# Nanobody mutants against an EfeO-type cupredoxin-like domain

The target was an EfeO-type cupredoxin-like domain-containing protein from Lactobacillales. All structures were computer models, and every effect on binding was predicted from them, not measured.

Target sequence: MNENKQTVNVTVAGGYQPSVIKLKQGVPAEINFKRINDQGCLDVVHSNELGFSEELPVNVTKTVQVPTDQAGEFGFSCGMDMFKGKVEVI

Starting nanobody: QVQLQESGGGLVQPGGSLRLSCIASGRTSDIIHMGWFRQVPGKERTFVSGIRWSDGSPYYVNSVKGRFTISRDRAKNTVYLQMNSLKPEDTAVYYCAADGRYSTEPYWGQGTQVTVSS

Modelled complex:
């Protein structure tokens, strides 16, 4: 890595892969979401705890910035909260 | 903001049917999805069914597929849940939910009780 930044790629297809994302506290982080099929409410990803909401067109990468200043577990989910993921900051 | 009002709950015998309705008001142009959750006392609210507002594409939790049908009327800003072949395990408070553009969490209605009992 040429930058001090954590980048995680999440494939969105019938859920999130990976569905649990582990990040280091205090290191800037981003998640790249890429939805590869059209299932349910997965055309939206949002998190109240992490402060983002993004529409995910198929085969378009959408990047969200993830705060890492607080250690803990923080949820994200699809638009109707049917599919869930989790960020663990350690 | 979006306001949601449910109706159509009630008491029904096993094998019976009910139709739930939910009308949305407020910033309804921001709605991307609408749908239904249910909650049994002492347990978390769980997803039942949803519909993408733009094209009417429905989706369901496996336990209700083939028994429940979600639909919408865009002109009335209303989502419906037709519940057929009802079972005692369908007993719950049913909540209307909506996902809006730029929202980090769904909007919720106040809930309507569905009771399936002999």
């Amino acid at each position: 890595m040429n930058e001090n930044k954590q980048t995680v790629n999440v494939t969105v297809a019938g859920g999130y892969q990976p569905s649990v994302i582990k990040l280091k506290q205090g290191v800037p982080a981003e998640i790249n979401f890429k939805r590869i099929n059209d299932q349910g409410c997965l055309d939206v990803v949002h998190s109240n705890e992490l402060g983002f909401s993004e529409e995910l067109p198929v085969n378009v990468t959408k990047t969200v910035q993830v705060p890492t200043d607080q250690a803990g577990e923080f949820g994200f989910s699809c638009g109707m909260d049917m599919f869930k993921g989790k960020v663990e900051v350690i | 903001q979006v306001q949601l009002q449910e109706s159509g709950g009630g008491l029904v015998q096993p094998g019976g049917s009910l139709r739930l309705s939910c009308i949305a008001s407020g910033r309804t142009s921001d709605i991307i999805h609408m749908g239904w959750f249910r909650q049994v006392p002492g347990k978390e609210r769980t997803f039942v069914s949803g519909i993408r507002w733009s094209d009417g594409s429905p989706y369901y939790v496996n336990s209700v597929k083939g028994r429940f049908t979600i639909s919408r009327d865009r002109a009335k800003n209303t989502v419906y849940l037709q519940m057929n072949s009802l079972k005692p395990e369908d007993t719950a408070v049913y909540y209307c939910a909506a996902d809006g553009r730029y929202s980090t969490e769904p909007y919720w209605g106040q809930g309507t009780q569905v009771t399936v009992s002999s």

Residues are numbered sequentially along each chain, not by an antibody scheme.

The nanobody used all three CDRs. In CDR1, Ile32 lay against target Val44 and Glu55, while His33 met Cys41 and Met80 and hydrogen-bonded to Asp43. In CDR2, Arg52 formed salt bridges with target Asp38 and Asp43, and Tyr59 covered Gly40, Cys41 and Met82. CDR3 ran along the target's His46 to Asn48 stretch, with Arg101 paired to target Glu55. Framework Phe37 and Phe47 rested on target Met80 and Met82, respectively.

## 1. A97I+S103T+T104A

In CDR3, Ala97 grazed target Met80, and the Ser103 backbone hydrogen-bonded to His46 and Ser53. Thr104 lay against target Ser47 and Asn48, with hydrogen bonds to the latter. Predicted affinity was lower than for the starting design, which remained the current lead. The mutant could not be placed reliably. Losing the Thr104 hydroxyl may have mattered, but the swaps could not be separated.

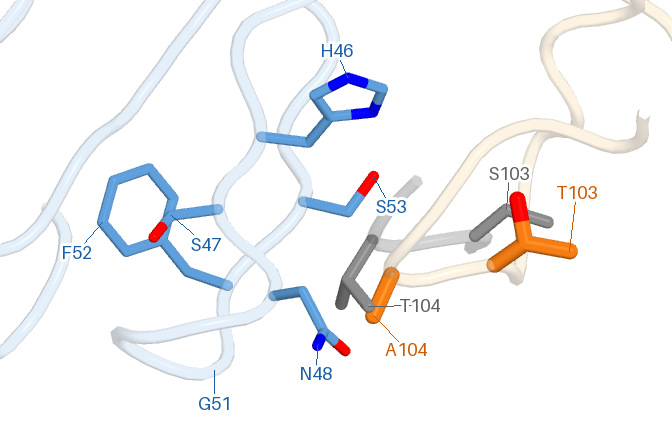
T104A and S103T overlaid on the earlier pose near target His46, Asn48 and Ser53, with old side chains gray, new ones orange and target residues blue. Only one of the repeated predictions is pictured each time, with dashes for its possible hydrogen bonds; the description keeps to bonds found in a majority of the models.

## 2. D30S+I32L+S103A

In CDR1, Asp30 had no stable contact and Ile32 touched target Val44 and Glu55, while CDR3 Ser103 bonded through its backbone. This mutant was expected to be a stronger binder and became the current lead. Ser30 stayed free, Leu32 touched only Glu55, and Ala103 kept the bonds to target His46 and Ser53. Removing a negative charge near an acidic surface might have helped, though no swap could be credited individually.

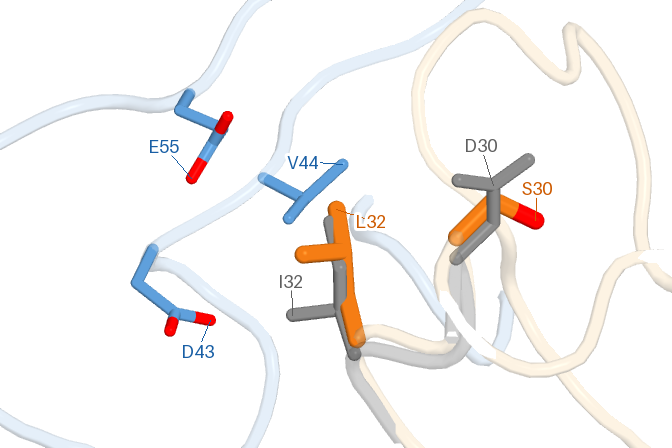
I32L and D30S with target Asp43, Val44 and Glu55.

## 3. A97G

Ala97, at the base of CDR3, made only glancing contact with target Met80. Predicted affinity was essentially unchanged, and alanine stayed. Glycine brushed Met80 too, suggesting that the methyl group contributed little.

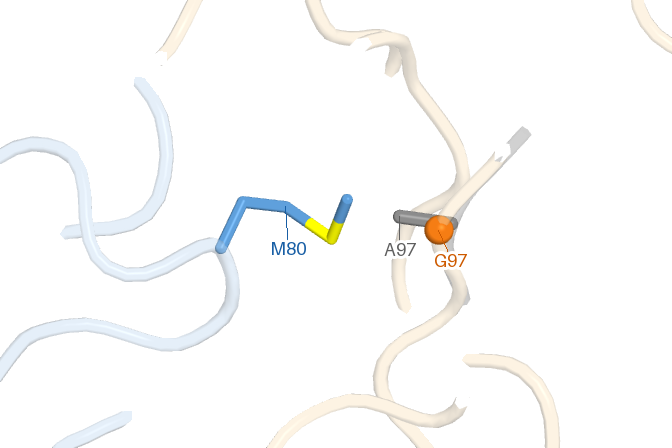
A97G beside target Met80.

## 4. T104G

Thr104 sat against target Ser47 and Asn48, and its hydrogen bonds to Asn48 included one between backbones. The mutant was expected to be a much weaker binder, and no dependable pose emerged. Glycine probably both removed side-chain contacts and loosened the backbone that paired with Asn48.

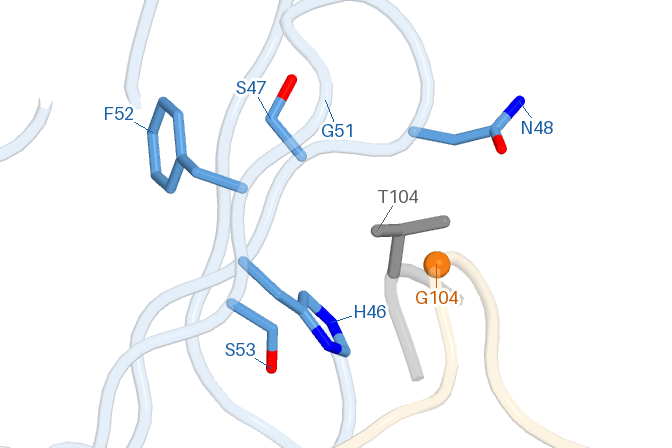
T104G overlaid on the earlier pose near target Ser47, Asn48 and Phe52.

## 5. Y59N

The CDR2 Tyr59 ring covered target Gly40, Cys41 and Met82. With asparagine, predicted affinity fell sharply. The binding geometry became uncertain, plausibly because a short polar amide could not cover this largely nonpolar patch.

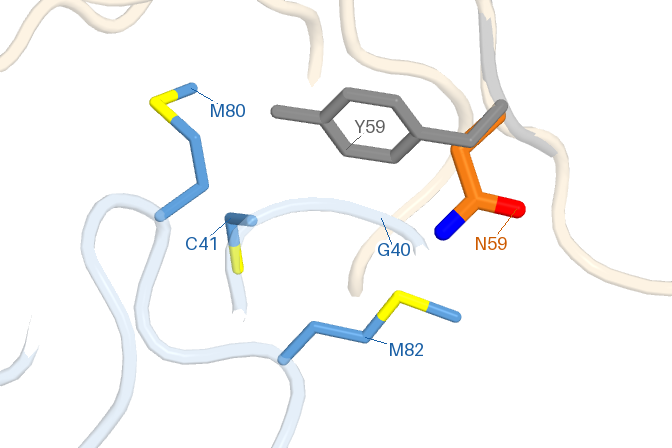
Y59N overlaid on the earlier pose with target Gly40, Cys41 and Met82.

## 6. G35Q+Y102F+E105V

Gly35 in CDR1 just reached target Met80. In CDR3, Tyr102 skimmed target Ser53 and Glu105 leaned on Asn48. Together the swaps gave a far lower predicted affinity, with no trustworthy placement. Glutamine may have crowded the space beside Met80, although either other swap could have been responsible.

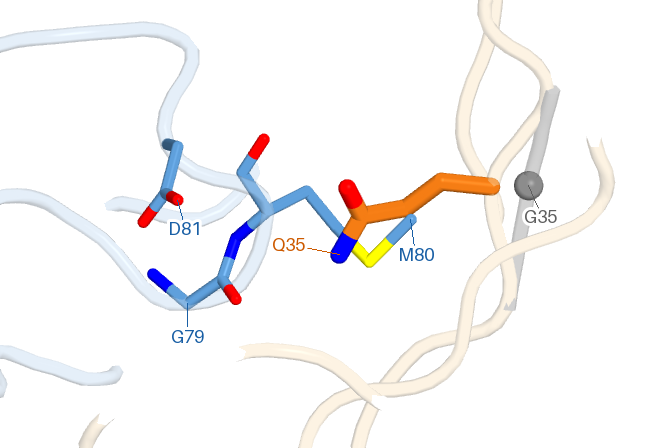
G35Q overlaid on the earlier pose near target Gly79, Met80 and Asp81.

## 7. Y102G

Despite its size, Tyr102 only brushed target Ser53. The glycine mutant was expected to be a stronger binder and took over as the current lead. The same faint contact persisted, so contacts did not explain the gain. Glycine may have let CDR3 turn more comfortably between Arg101 and Ala103.

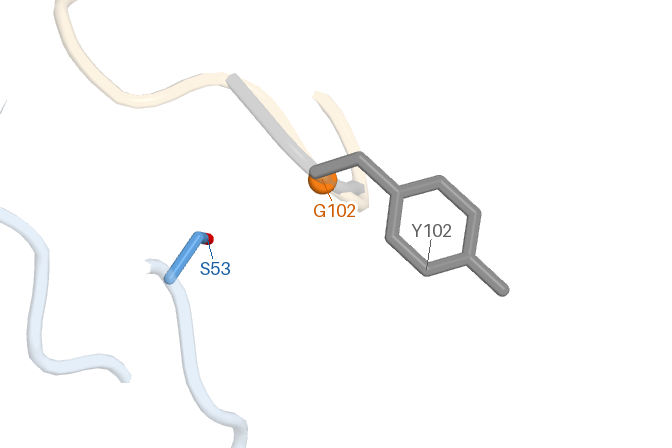
Y102G beside target Ser53.

## 8. G102D

The newly installed Gly102 lay at the edge of target Ser53. Aspartate lowered predicted affinity, so glycine stayed. Asp102 gained no partner and merely brushed Ser53. As with tyrosine, a side chain here seemed to restrict the loop without adding useful contact.

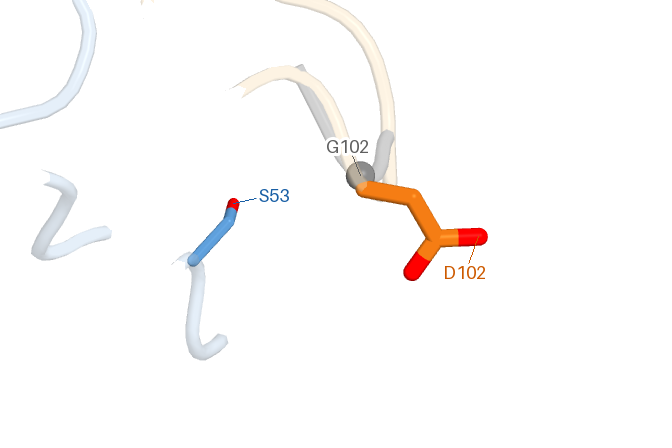
G102D beside target Ser53.

## 9. Y59Q

Tyr59 spanned target Gly40, Cys41 and Met82 in the current lead. A much weaker binder was expected with glutamine, which retained only Met82. Elsewhere, binder Pro106 picked up target Met80 and binder Glu105 lost Asn48. The longer amide apparently could not replace the ring's broad face.

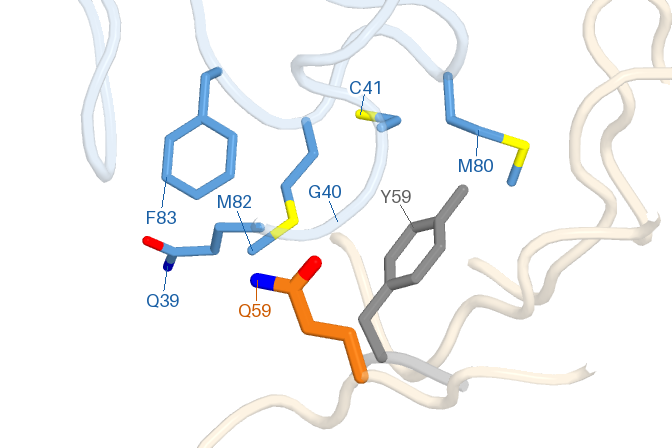
Y59Q with target Gly40, Cys41, Met80 and Met82.

## 10. A103L

Ala103 held target His46 and Ser53 through backbone hydrogen bonds. Predicted affinity was lower with leucine. Those bonds survived, but the larger side chain found no partner, and binder Glu105 lost contact with target Asn48. The extra bulk may have nudged the loop.

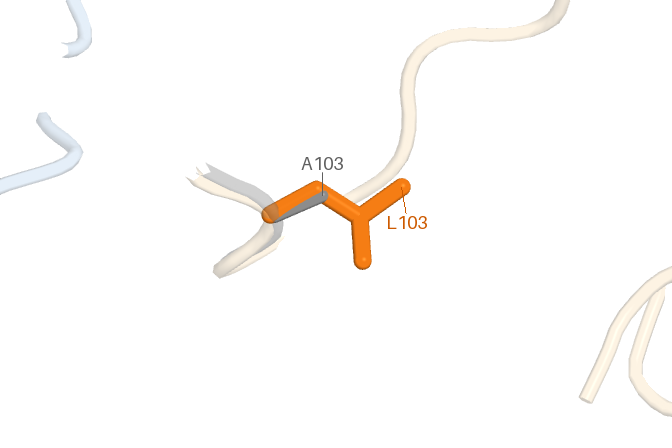
A103L, with no target residue near enough to be drawn.

## 11. Y59L

This swap put an aliphatic side chain where Tyr59 met target Gly40, Cys41 and Met82. Predicted affinity dropped steeply. Like glutamine, leucine kept only Met82. Hydrophobicity alone was seemingly insufficient without the reach and flatness of the ring.

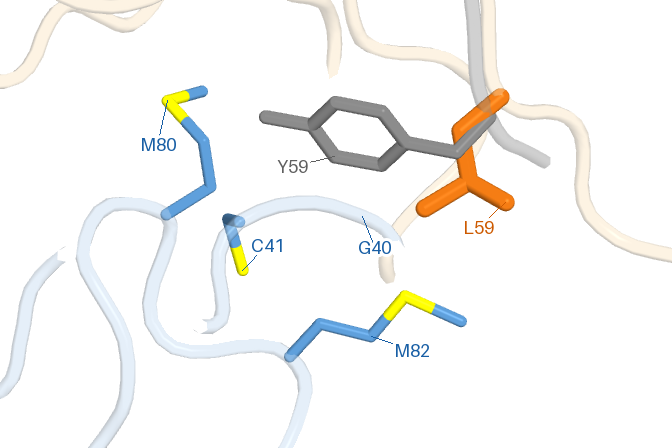
Y59L with target Gly40, Cys41 and Met82.

## 12. D99E

Asp99 in CDR3 rested against target Gly79. The glutamate mutant was expected to be a weaker binder. It kept Gly79, reached Val44 and hydrogen-bonded to His46, so the contacts did not account for the loss. Confining a longer charged side chain may have cost more than they returned.

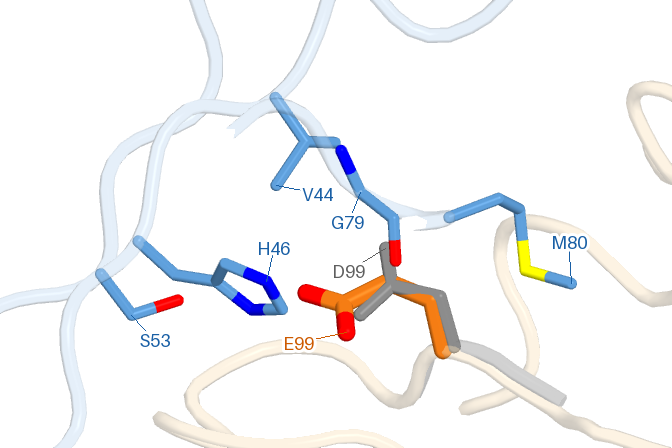
D99E among target Val44, His46 and Gly79.

## 13. Y59K+E105T+P106H

Tyr59 covered the target's Gly40, Cys41 and Met82 patch, while Glu105 touched target Asn48 and Pro106 touched Asp81. Predicted affinity was far lower, and the complex could not be modelled with confidence. Loss of the tyrosine was a likely contributor, but the CDR3 effects were unresolved.

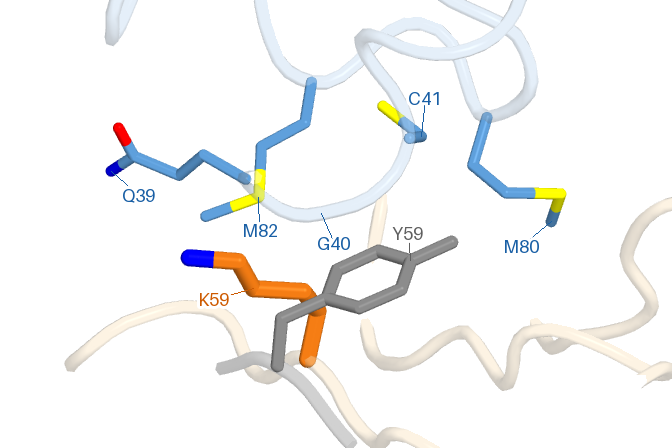
Y59K near target Gly40, Cys41 and Met82.

## 14. Y59V+A103I+E105Y

These swaps replaced Tyr59 over target Gly40, Cys41 and Met82, Ala103 at His46 and Ser53, and Glu105 at Asn48. The result was expected to be a much weaker binder. No reliable arrangement was found. Valine was probably too short for the patch, and bulk at 103 may have added to the cost.

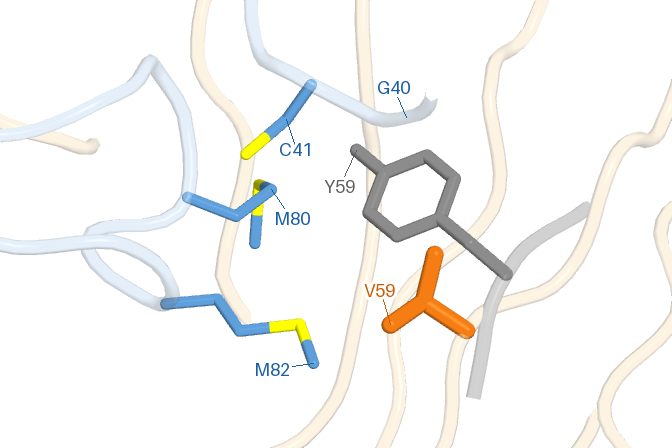
Y59V near target Gly40, Cys41 and Met82.

## 15. Y59K

Here lysine alone replaced the ring lying on target Gly40, Cys41 and Met82. Predicted affinity was far below the current lead's, and the pose was unsettled. A flexible, charged chain presumably suited this patch poorly. This swap could by itself have accounted for mutant 13.

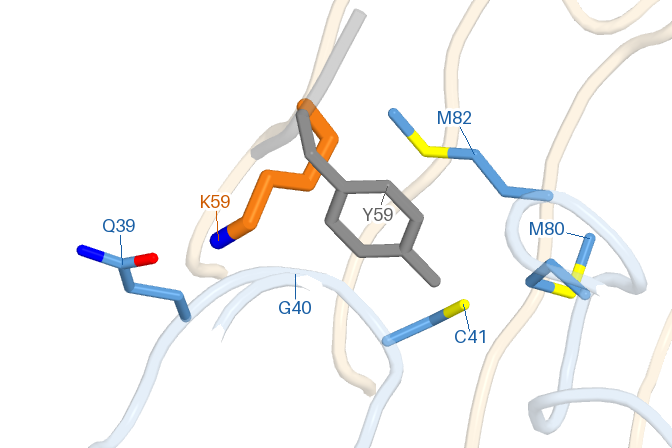
Y59K with target Gly40, Cys41, Met80 and Met82.

## 16. P106L

Pro106, late in CDR3, lay against target Asp81. With leucine, predicted affinity was much higher, and the mutant became the current lead. Leu106 kept Asp81 and added Met80. It likely extended the nonpolar cover that binder Phe37 already gave this methionine, though releasing proline's backbone constraint may also have helped.

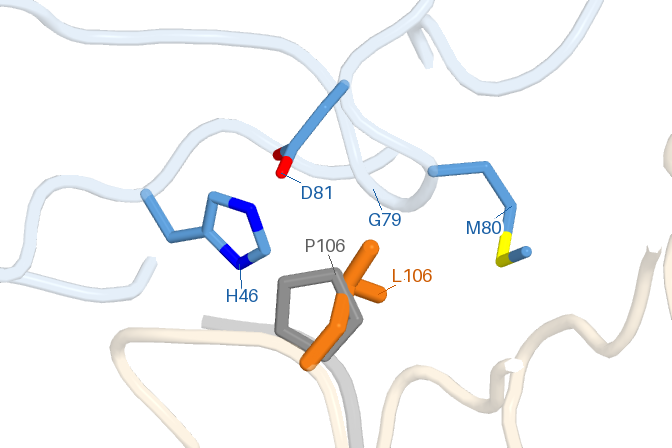
P106L with target Gly79, Met80 and Asp81.

## The best design and what the target wants

The best design carried D30S+I32L+Y102G+S103A+P106L. Its modelled interface was confident, and it was expected to be a much stronger binder than the starting nanobody.

Final sequence: QVQLQESGGGLVQPGGSLRLSCIASGRTSSILHMGWFRQVPGKERTFVSGIRWSDGSPYYVNSVKGRFTISRDRAKNTVYLQMNSLKPEDTAVYYCAADGRGATELYWGQGTQVTVSS

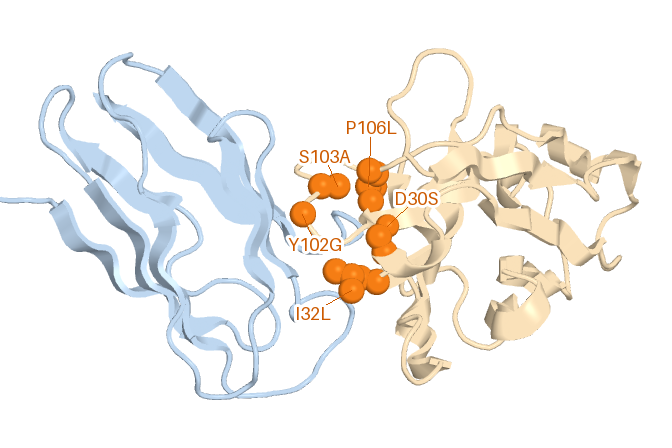
The final complex, with the target pale blue, the binder pale orange and side chains that differ from the start as orange spheres.

The predictions favored nonpolar cover over target Met80 and Met82, supplied by binder Phe37, Phe47, Tyr59 and Leu106. Tyrosine at 59 also reached target Gly40 and Cys41. Asparagine, glutamine, leucine and lysine were each far poorer there, and other aromatics went untested.

Along the target's His46 to Ser53 segment, the predictions favored backbone hydrogen bonds from a compact CDR3, with glycine at 102, a small residue at 103 and threonine at 104 against target Asn48. Aspartate was preferred to glutamate at 99, and hydrogen-bonded to target His46 in the final model. Binder His33, Arg52 and Arg101 paired with the target's acidic Asp38, Asp43 and Glu55, but were never varied.

The changes to avoid, by these predictions, were removing the ring at 59, stripping the side chain from 104, and adding bulk or charge that found no partner at 102 or 103.